Substitutions in a nanobody against a winged helix-turn-helix regulator

A tryptophan at the end of a helix, just ahead of a pair of loop glycines, marked the site considered here. The target was a winged helix-turn-helix transcriptional regulator from a Chloroflexota bacterium, and the binder was a nanobody of 119 residues. All structures and effects on binding described here were predicted by computation, and none was measured in a laboratory.

Target sequence: MALPGPGGNGPGEAMAKNAADSPQPGGPPEARIAVGDLVVDRDRFRVTVAHDPAPLTYMEFEALYVIAEARGRVVAYDRIAEALWGGADDDYRARLAVLVSRIRSKLGPAAQHVQNVRQVGYRLAFVPA

Starting nanobody: EVQLVESGGGLVQAGGSLRLSCAASGFTVSTNAMGWYRQAPGKQRVVVASIGIIGYTNYPDSVKGRFTISRDNAKNTVYLQMNSLKPEDTAVYYCAKRSIWSPSGADHWGQGTQVTVSS

Backbone model:
Amino acid sequence: MALPGPGGNGPGEAMAKNAADSPQPGGPPEARIAVGDLVVDRDRFRVTVAHDPAPLTYMEFEALYVIAEARGRVVAYDRIAEALWGGADDDYRARLAVLVSRIRSKLGPAAQHVQNVRQVGYRLAFVPA
Amino acid sequence: EVQLVESGGGLVQAGGSLRLSCAASGFTVSTNAMGWYRQAPGKQRVVVASIGIIGYTNYPDSVKGRFTISRDNAKNTVYLQMNSLKPEDTAVYYCAKRSIWSPSGADHWGQGTQVTVSS
């Protein structure tokens, strides 16, 4: 185990398709979250798609991780804003939409996993193709 | 395990100031949303200051301009600076780790520290 590099493509890569199905007993969130070929690695502050780094900014990474941390459940728009910005002020929906659009642009084919559940929030969940 | 330990509460005259501290362990304050809540006798616990993961802060109108939340990431500690205190600020103050998992907005709380503002 120690011999395989601890890079972002470790154990999460091998099992990435439905990581959101893991049990959620109310414990701490996972440091690595995989959905299909998308891997979000909090310990390394890195996102990869099919092993290629996606060049997310700090804010984009944190937003994606907040959504991913729910393990396929929908995170309400205001909850995402509260996590990122400490609150849901005027125009936060527009700022969040722009932020998610930038994330989706950088994820390429994996963007399909970042889903808008209209009038509710966002989720990161595997989309069978 | 997550632990939050508040300190700095006490008795203060109206118009005075207090600084509360919240030492966190079991997680990193810089990568989590944090908040200060208060609970007056017979009242619901309400948020009075929050800081998001990327450092933006938010306050209800009742304390805006008087309270400031901040964090010291090197010490893994969150602070609440309370200025121009009023008797209606009297409450138990709680540090909280905020969470998208919890209906209340927080999944871990400190023990609380009493703040009493005398008129």

Numbering ran sequentially along each chain and followed no antibody scheme. In the starting model, I53 and I54 in the nanobody's CDR2 loop made backbone hydrogen bonds to the helix end at target A83 and L84, while nanobody Y56 rested on the tryptophan, target W85. CDR3 lay against the target between V66 and R79, and its R98 formed a salt bridge with target E82. Each trial made one substitution in the incumbent, the best design so far, and was compared with it.

1. N58M, in CDR2, ranked lower than the starting design. The asparagine had lain against target G86 and G87. Methionine kept those contacts and also reached target D89, but the pose shifted. A longer, nonpolar side chain may have been a poor match for this stretch of backbone and acidic surface.

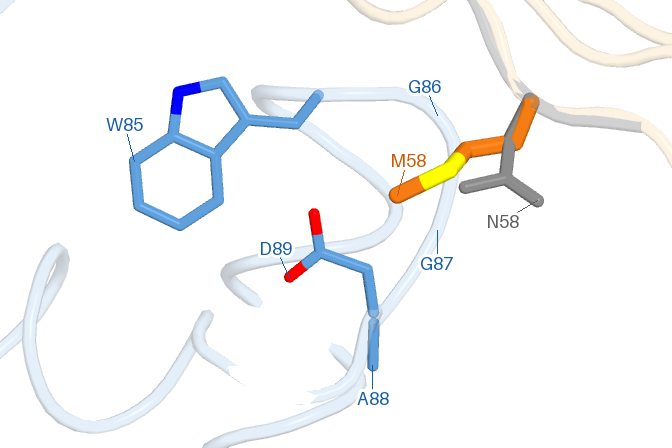
N58M near target W85, G86, G87 and D89, with the old binder laid onto the new pose, the old side chain gray, the new one orange and target residues blue. The close-ups each come from a single predicted structure, whose polar contacts are dashed; the text follows the consensus of the predictions, so the two can differ.

2. Y56R, in CDR2, was predicted to bind more weakly. Like tyrosine, arginine leaned on target W85, and it added a salt bridge to target D89, but its positive charge came close to target R95. The pose moved, and nanobody I54 lost contact with target Y58 and E62. These costs may together have outweighed the new ion pair.

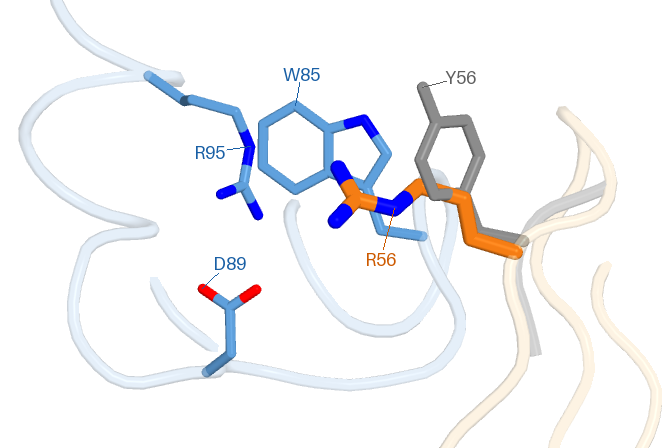
Y56R with target W85, D89 and R95.

3. G55Q, in CDR2, came out far behind in the prediction. Glycine had only grazed target L84, and the variant could not be placed reliably on the target. So slight a contact did not explain the loss; the loop possibly needed a backbone conformation that glycine adopts more easily than other residues.

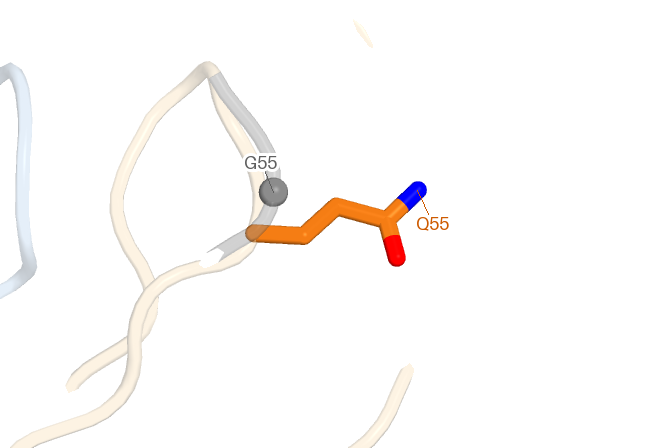
G55Q, with no target residue near enough to be drawn.

4. G105S, in CDR3, left the ranking about unchanged. Glycine had scarcely met target R79, and serine made no lasting contact, suggesting that this position contributed little. The pose shifted and nanobody Y56 picked up target P4, without evident benefit. The starting design remained the incumbent.

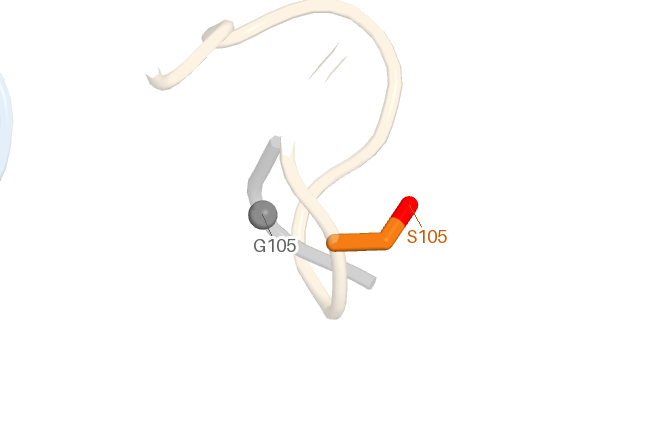
G105S, with the old binder laid onto the new pose and no target residue in drawing range.

5. W101F, in CDR3, was predicted to bind more tightly and became the incumbent. Phenylalanine lay against target E69, A70 and R73, just as tryptophan had, so the contacts did not account for the gain. The smaller aromatic ring may simply have fitted this surface more comfortably.

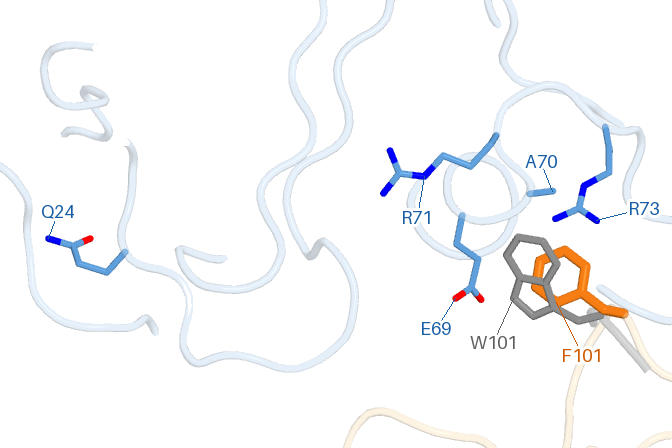
W101F with target Q24, E69, A70, R71 and R73.

6. Y56R, now made alongside F101, came out about level with the incumbent and was not kept. Arginine again preserved the contact with target W85, paired with target D89 and approached target R95. This time the pose held, and nanobody I54 lost only target E62. The milder disturbance may explain why the same substitution fared differently than in trial 2.

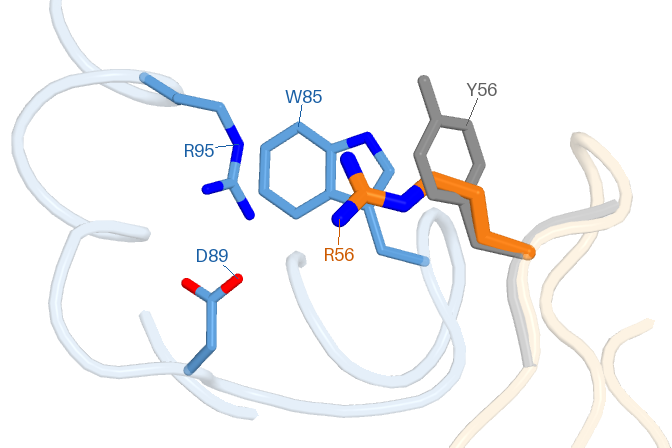
Y56R in the F101 background, with target W85, D89 and R95.

7. G52Q, in CDR2, was computed to be strongly unfavorable. Glycine had skimmed the target from E82 through G86, whereas glutamine yielded no dependable model of the complex. With the helix end so near the nanobody backbone, there was probably no room for a long side chain.

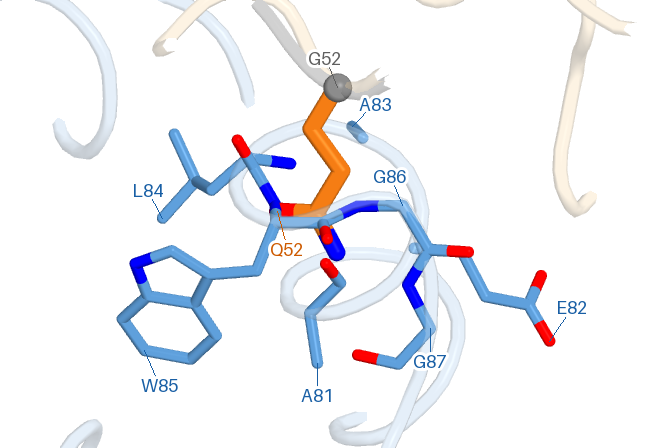
G52Q laid onto the earlier design's pose, with target A81 through G87.

8. I100Y, in CDR3, was far inferior by the score. Isoleucine had nestled among target V66, E69, V75 and R79; with tyrosine, the binding arrangement became uncertain. The valine-lined patch apparently suited a compact aliphatic group better than a long, rigid ring with a polar tip.

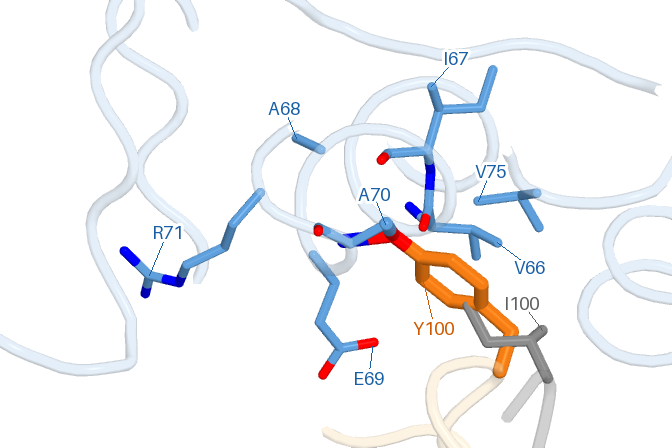
I100Y with target V66 through R71 and V75.

9. G52D, in CDR2, ranked far lower. The light contact of glycine with target E82 through G86 gave way to a complex that could not be modelled with confidence. Repulsion from target E82 may have contributed, but neutral glutamine had also failed, so crowding or a need for glycine's flexibility was the simpler inference.

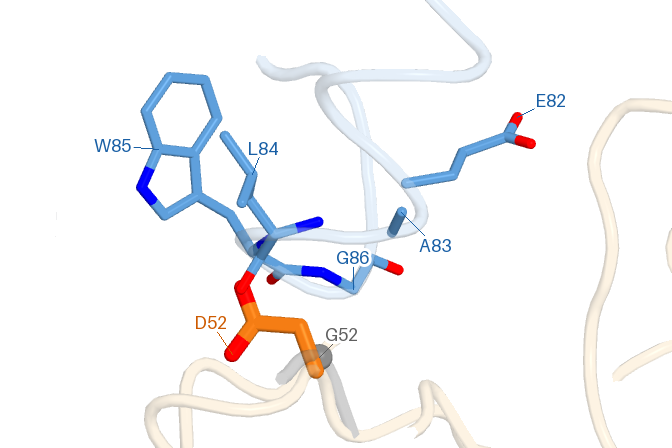
G52D laid onto the earlier design's pose, with target E82 through G86.

10. S102Q, in CDR3, was computed to be roughly neutral and was not carried forward. Although the pose shifted, both residues hydrogen-bonded to target R79 through their own backbone. Such a bond requires no particular side chain, which probably explained the tolerance.

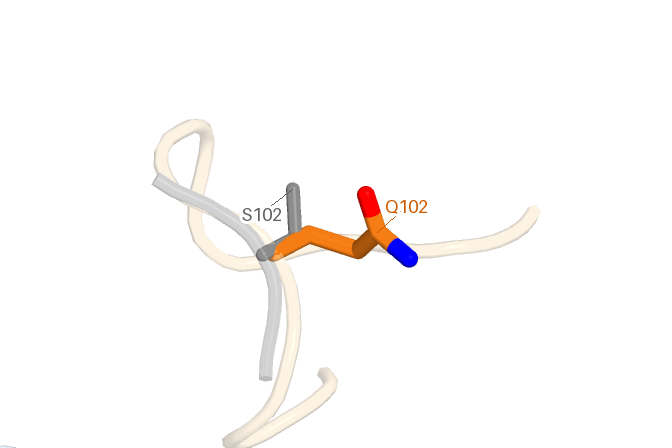
S102Q, with no target residue close enough to appear.

11. I54F, in CDR2, came out ahead in the prediction and joined W101F in the incumbent. Isoleucine had touched target Y58, M59 and E62. Phenylalanine lay against target M59, L84, W85 and L99 and kept the backbone hydrogen bond to L84, while nanobody I53 gained packing against that same leucine. The ring appeared to fill a hydrophobic recess among the helices more completely.

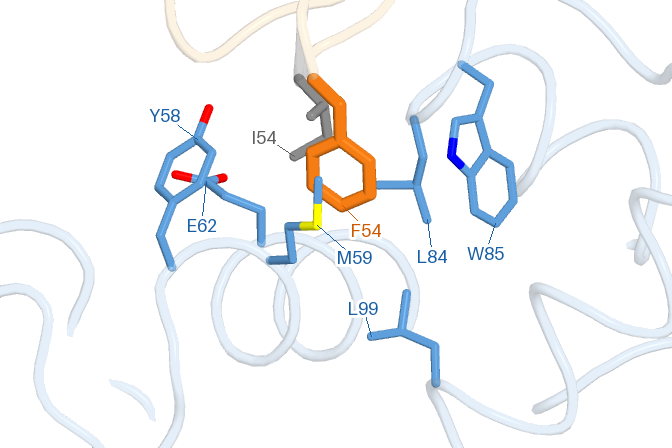
I54F with target Y58, M59, E62, L84, W85 and L99.

12. F54G, at the same position, was predicted to bind much more weakly. The backbone hydrogen bond to target L84 survived, but all packing against target M59, L84, W85 and L99 disappeared. A new bond from the backbone of nanobody T31 to target R42 did not compensate. This implied that much of the value of position 54 lay in its side chain.

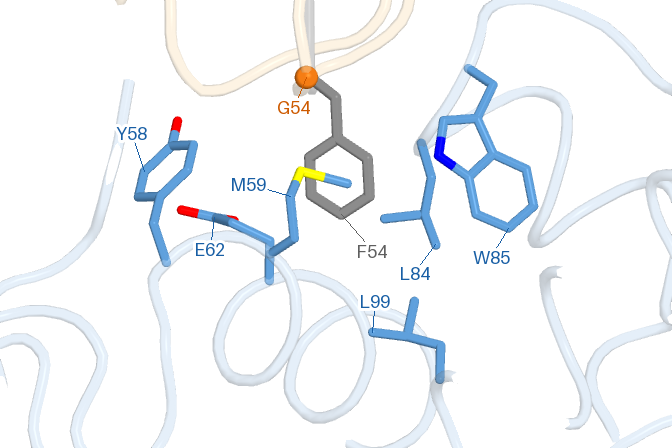
F54G with target Y58, M59, E62, L84, W85 and L99.

13. A33F, in CDR1, fell far behind in the prediction. Alanine had sat directly against target A83, and no convincing placement emerged for the variant. Facing alanines allow two chains to approach closely, and a phenyl ring probably could not fit between them.

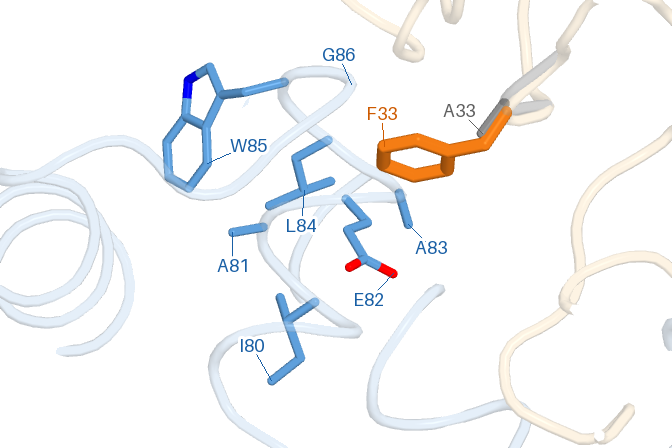
A33F laid onto the earlier design's pose, with target I80 through G86.

14. F54S, in CDR2, was inferior by the score. Serine kept the backbone bond to target L84 and added a side-chain hydrogen bond to that residue's backbone, but of the ring's packing partners it retained only target M59. Nanobody T31 again bonded to target R42. Serine's contacts may have made the loss milder than with glycine, yet they did not replace the hydrophobic packing, and F54 stayed.

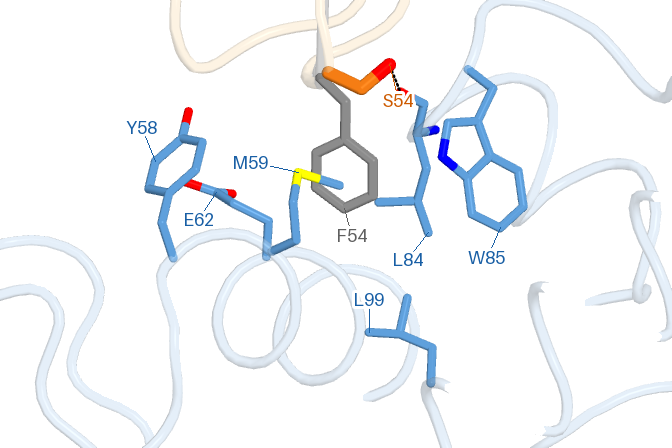
F54S with target Y58, M59, E62, L84, W85 and L99.

15. T31R, in CDR1, ranked higher and was added to the incumbent. Threonine had only brushed target R42 and E62. Arginine formed a salt bridge with target E62, lay against target R42 and F45, and hydrogen-bonded with R42 through the backbone of each residue. These gains apparently outweighed the cost of bringing two positive side chains together.

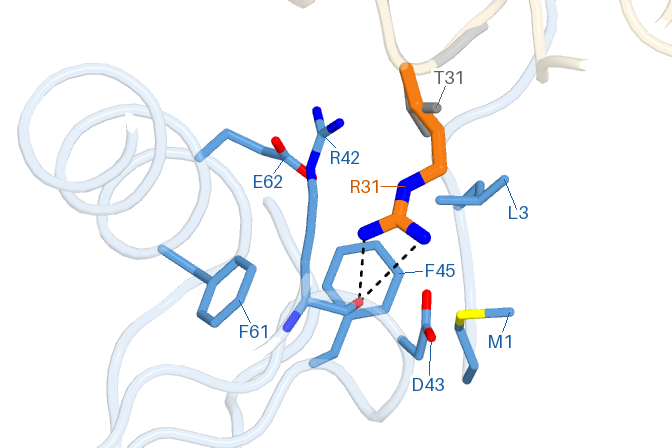
T31R near target R42, D43, F45, F61 and E62, with the old binder laid onto the new pose.

16. R31I, at the same position, was computed to be unfavorable. Isoleucine still touched target R42 but gave up the hydrogen bonds, the contact with target F45 and the salt bridge to target E62. The pose shifted, and nanobody I100 gained contact with target V66. Nonpolar bulk alone seemed unable to replace arginine's reach and polar interactions.

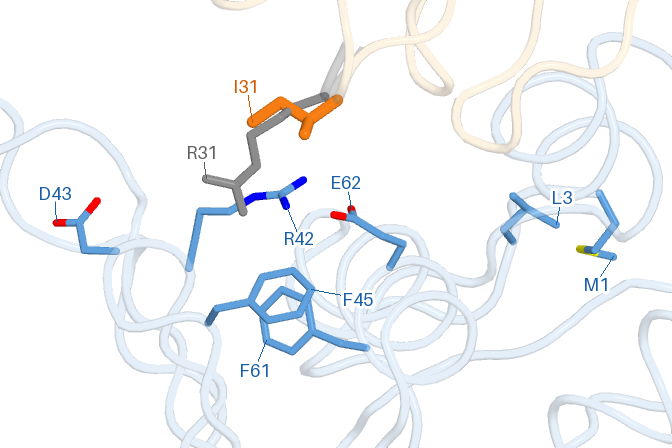
R31I with target R42, D43, F45, F61 and E62.

17. I53M, in CDR2, was predicted to bind more weakly. Methionine preserved the packing against target E62, A83 and L84 and the backbone bonds to the latter two. In a shifted pose, both it and nanobody I100 also reached target V66. The contacts thus left the loss unexplained, although branched isoleucine may have held the loop more firmly than flexible methionine.

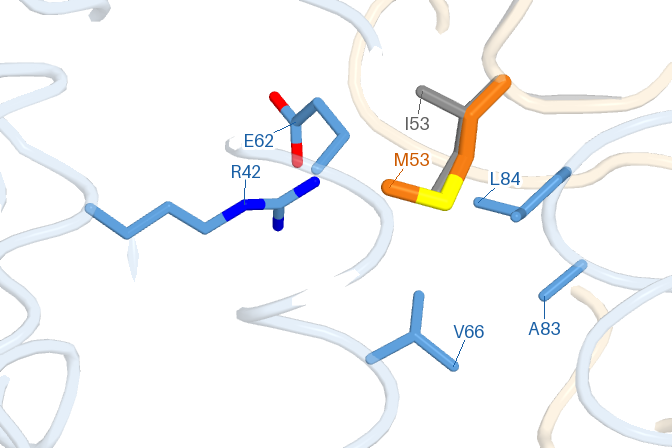
I53M near target R42, E62, V66, A83 and L84, with the old binder laid onto the new pose.

18. R31Q, in CDR1, ranked far lower. Of arginine's interactions with target R42, F45 and E62, glutamine retained only packing against R42. The pose moved, and nanobody F101 lost target E69, which may partly explain a larger loss than with isoleucine. A shorter, uncharged polar group was apparently no stand-in for arginine.

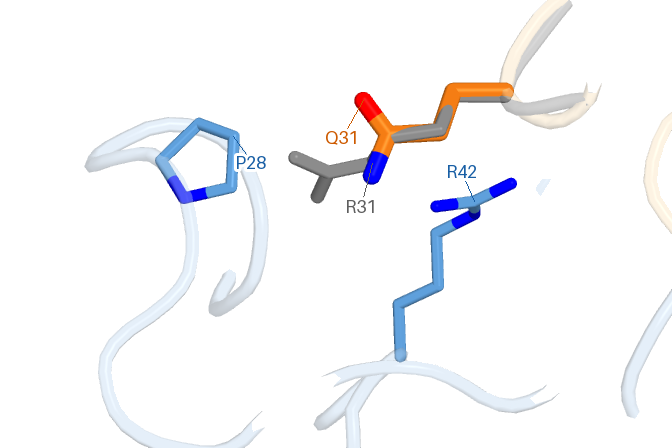
R31Q near target P28 and R42, with the old binder laid onto the new pose.

The best design was T31R/I54F/W101F, the incumbent from trial 15 onward. It ranked far higher than the starting nanobody, and its interface was predicted with confidence.

Final nanobody: EVQLVESGGGLVQAGGSLRLSCAASGFTVSRNAMGWYRQAPGKQRVVVASIGIFGYTNYPDSVKGRFTISRDNAKNTVYLQMNSLKPEDTAVYYCAKRSIFSPSGADHWGQGTQVTVSS

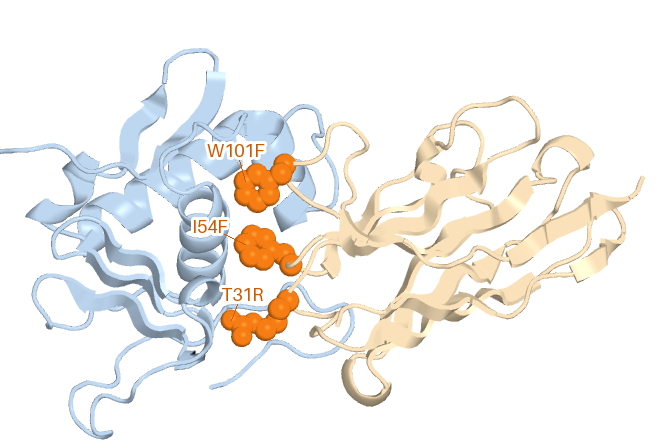
The whole final complex, with the target pale blue, the binder pale orange and the side chains of T31R/I54F/W101F as orange spheres.

Against this target, the predictions favored a binder whose CDR2 backbone paired with target A83 and L84, with isoleucine at binder position 53 and phenylalanine at 54 reaching target M59, L84, W85 and L99. They favored arginine at binder position 31, where it could span target R42, F45 and E62. In CDR3 they preferred compact, aliphatic I100 to tyrosine, and phenylalanine to tryptophan at 101. The salt bridge from binder R98 to target E82 and the hydrogen bonds from binder S50 and P103 to target G86 and R79 persisted, but were never tested by substitution.

The predictions disfavored bulk at binder A33, the replacements tried for G52 and G55, small side chains at 54, and methionine at 53 or 58. Arginine offered no advantage over binder Y56 against target W85, while binder positions 102 and 105 tolerated the substitutions tried. Added contacts alone did not ensure a higher rank: the target appeared to reward larger side chains at binder positions 31 and 54, and very small ones where its helix passed close to the binder's backbone.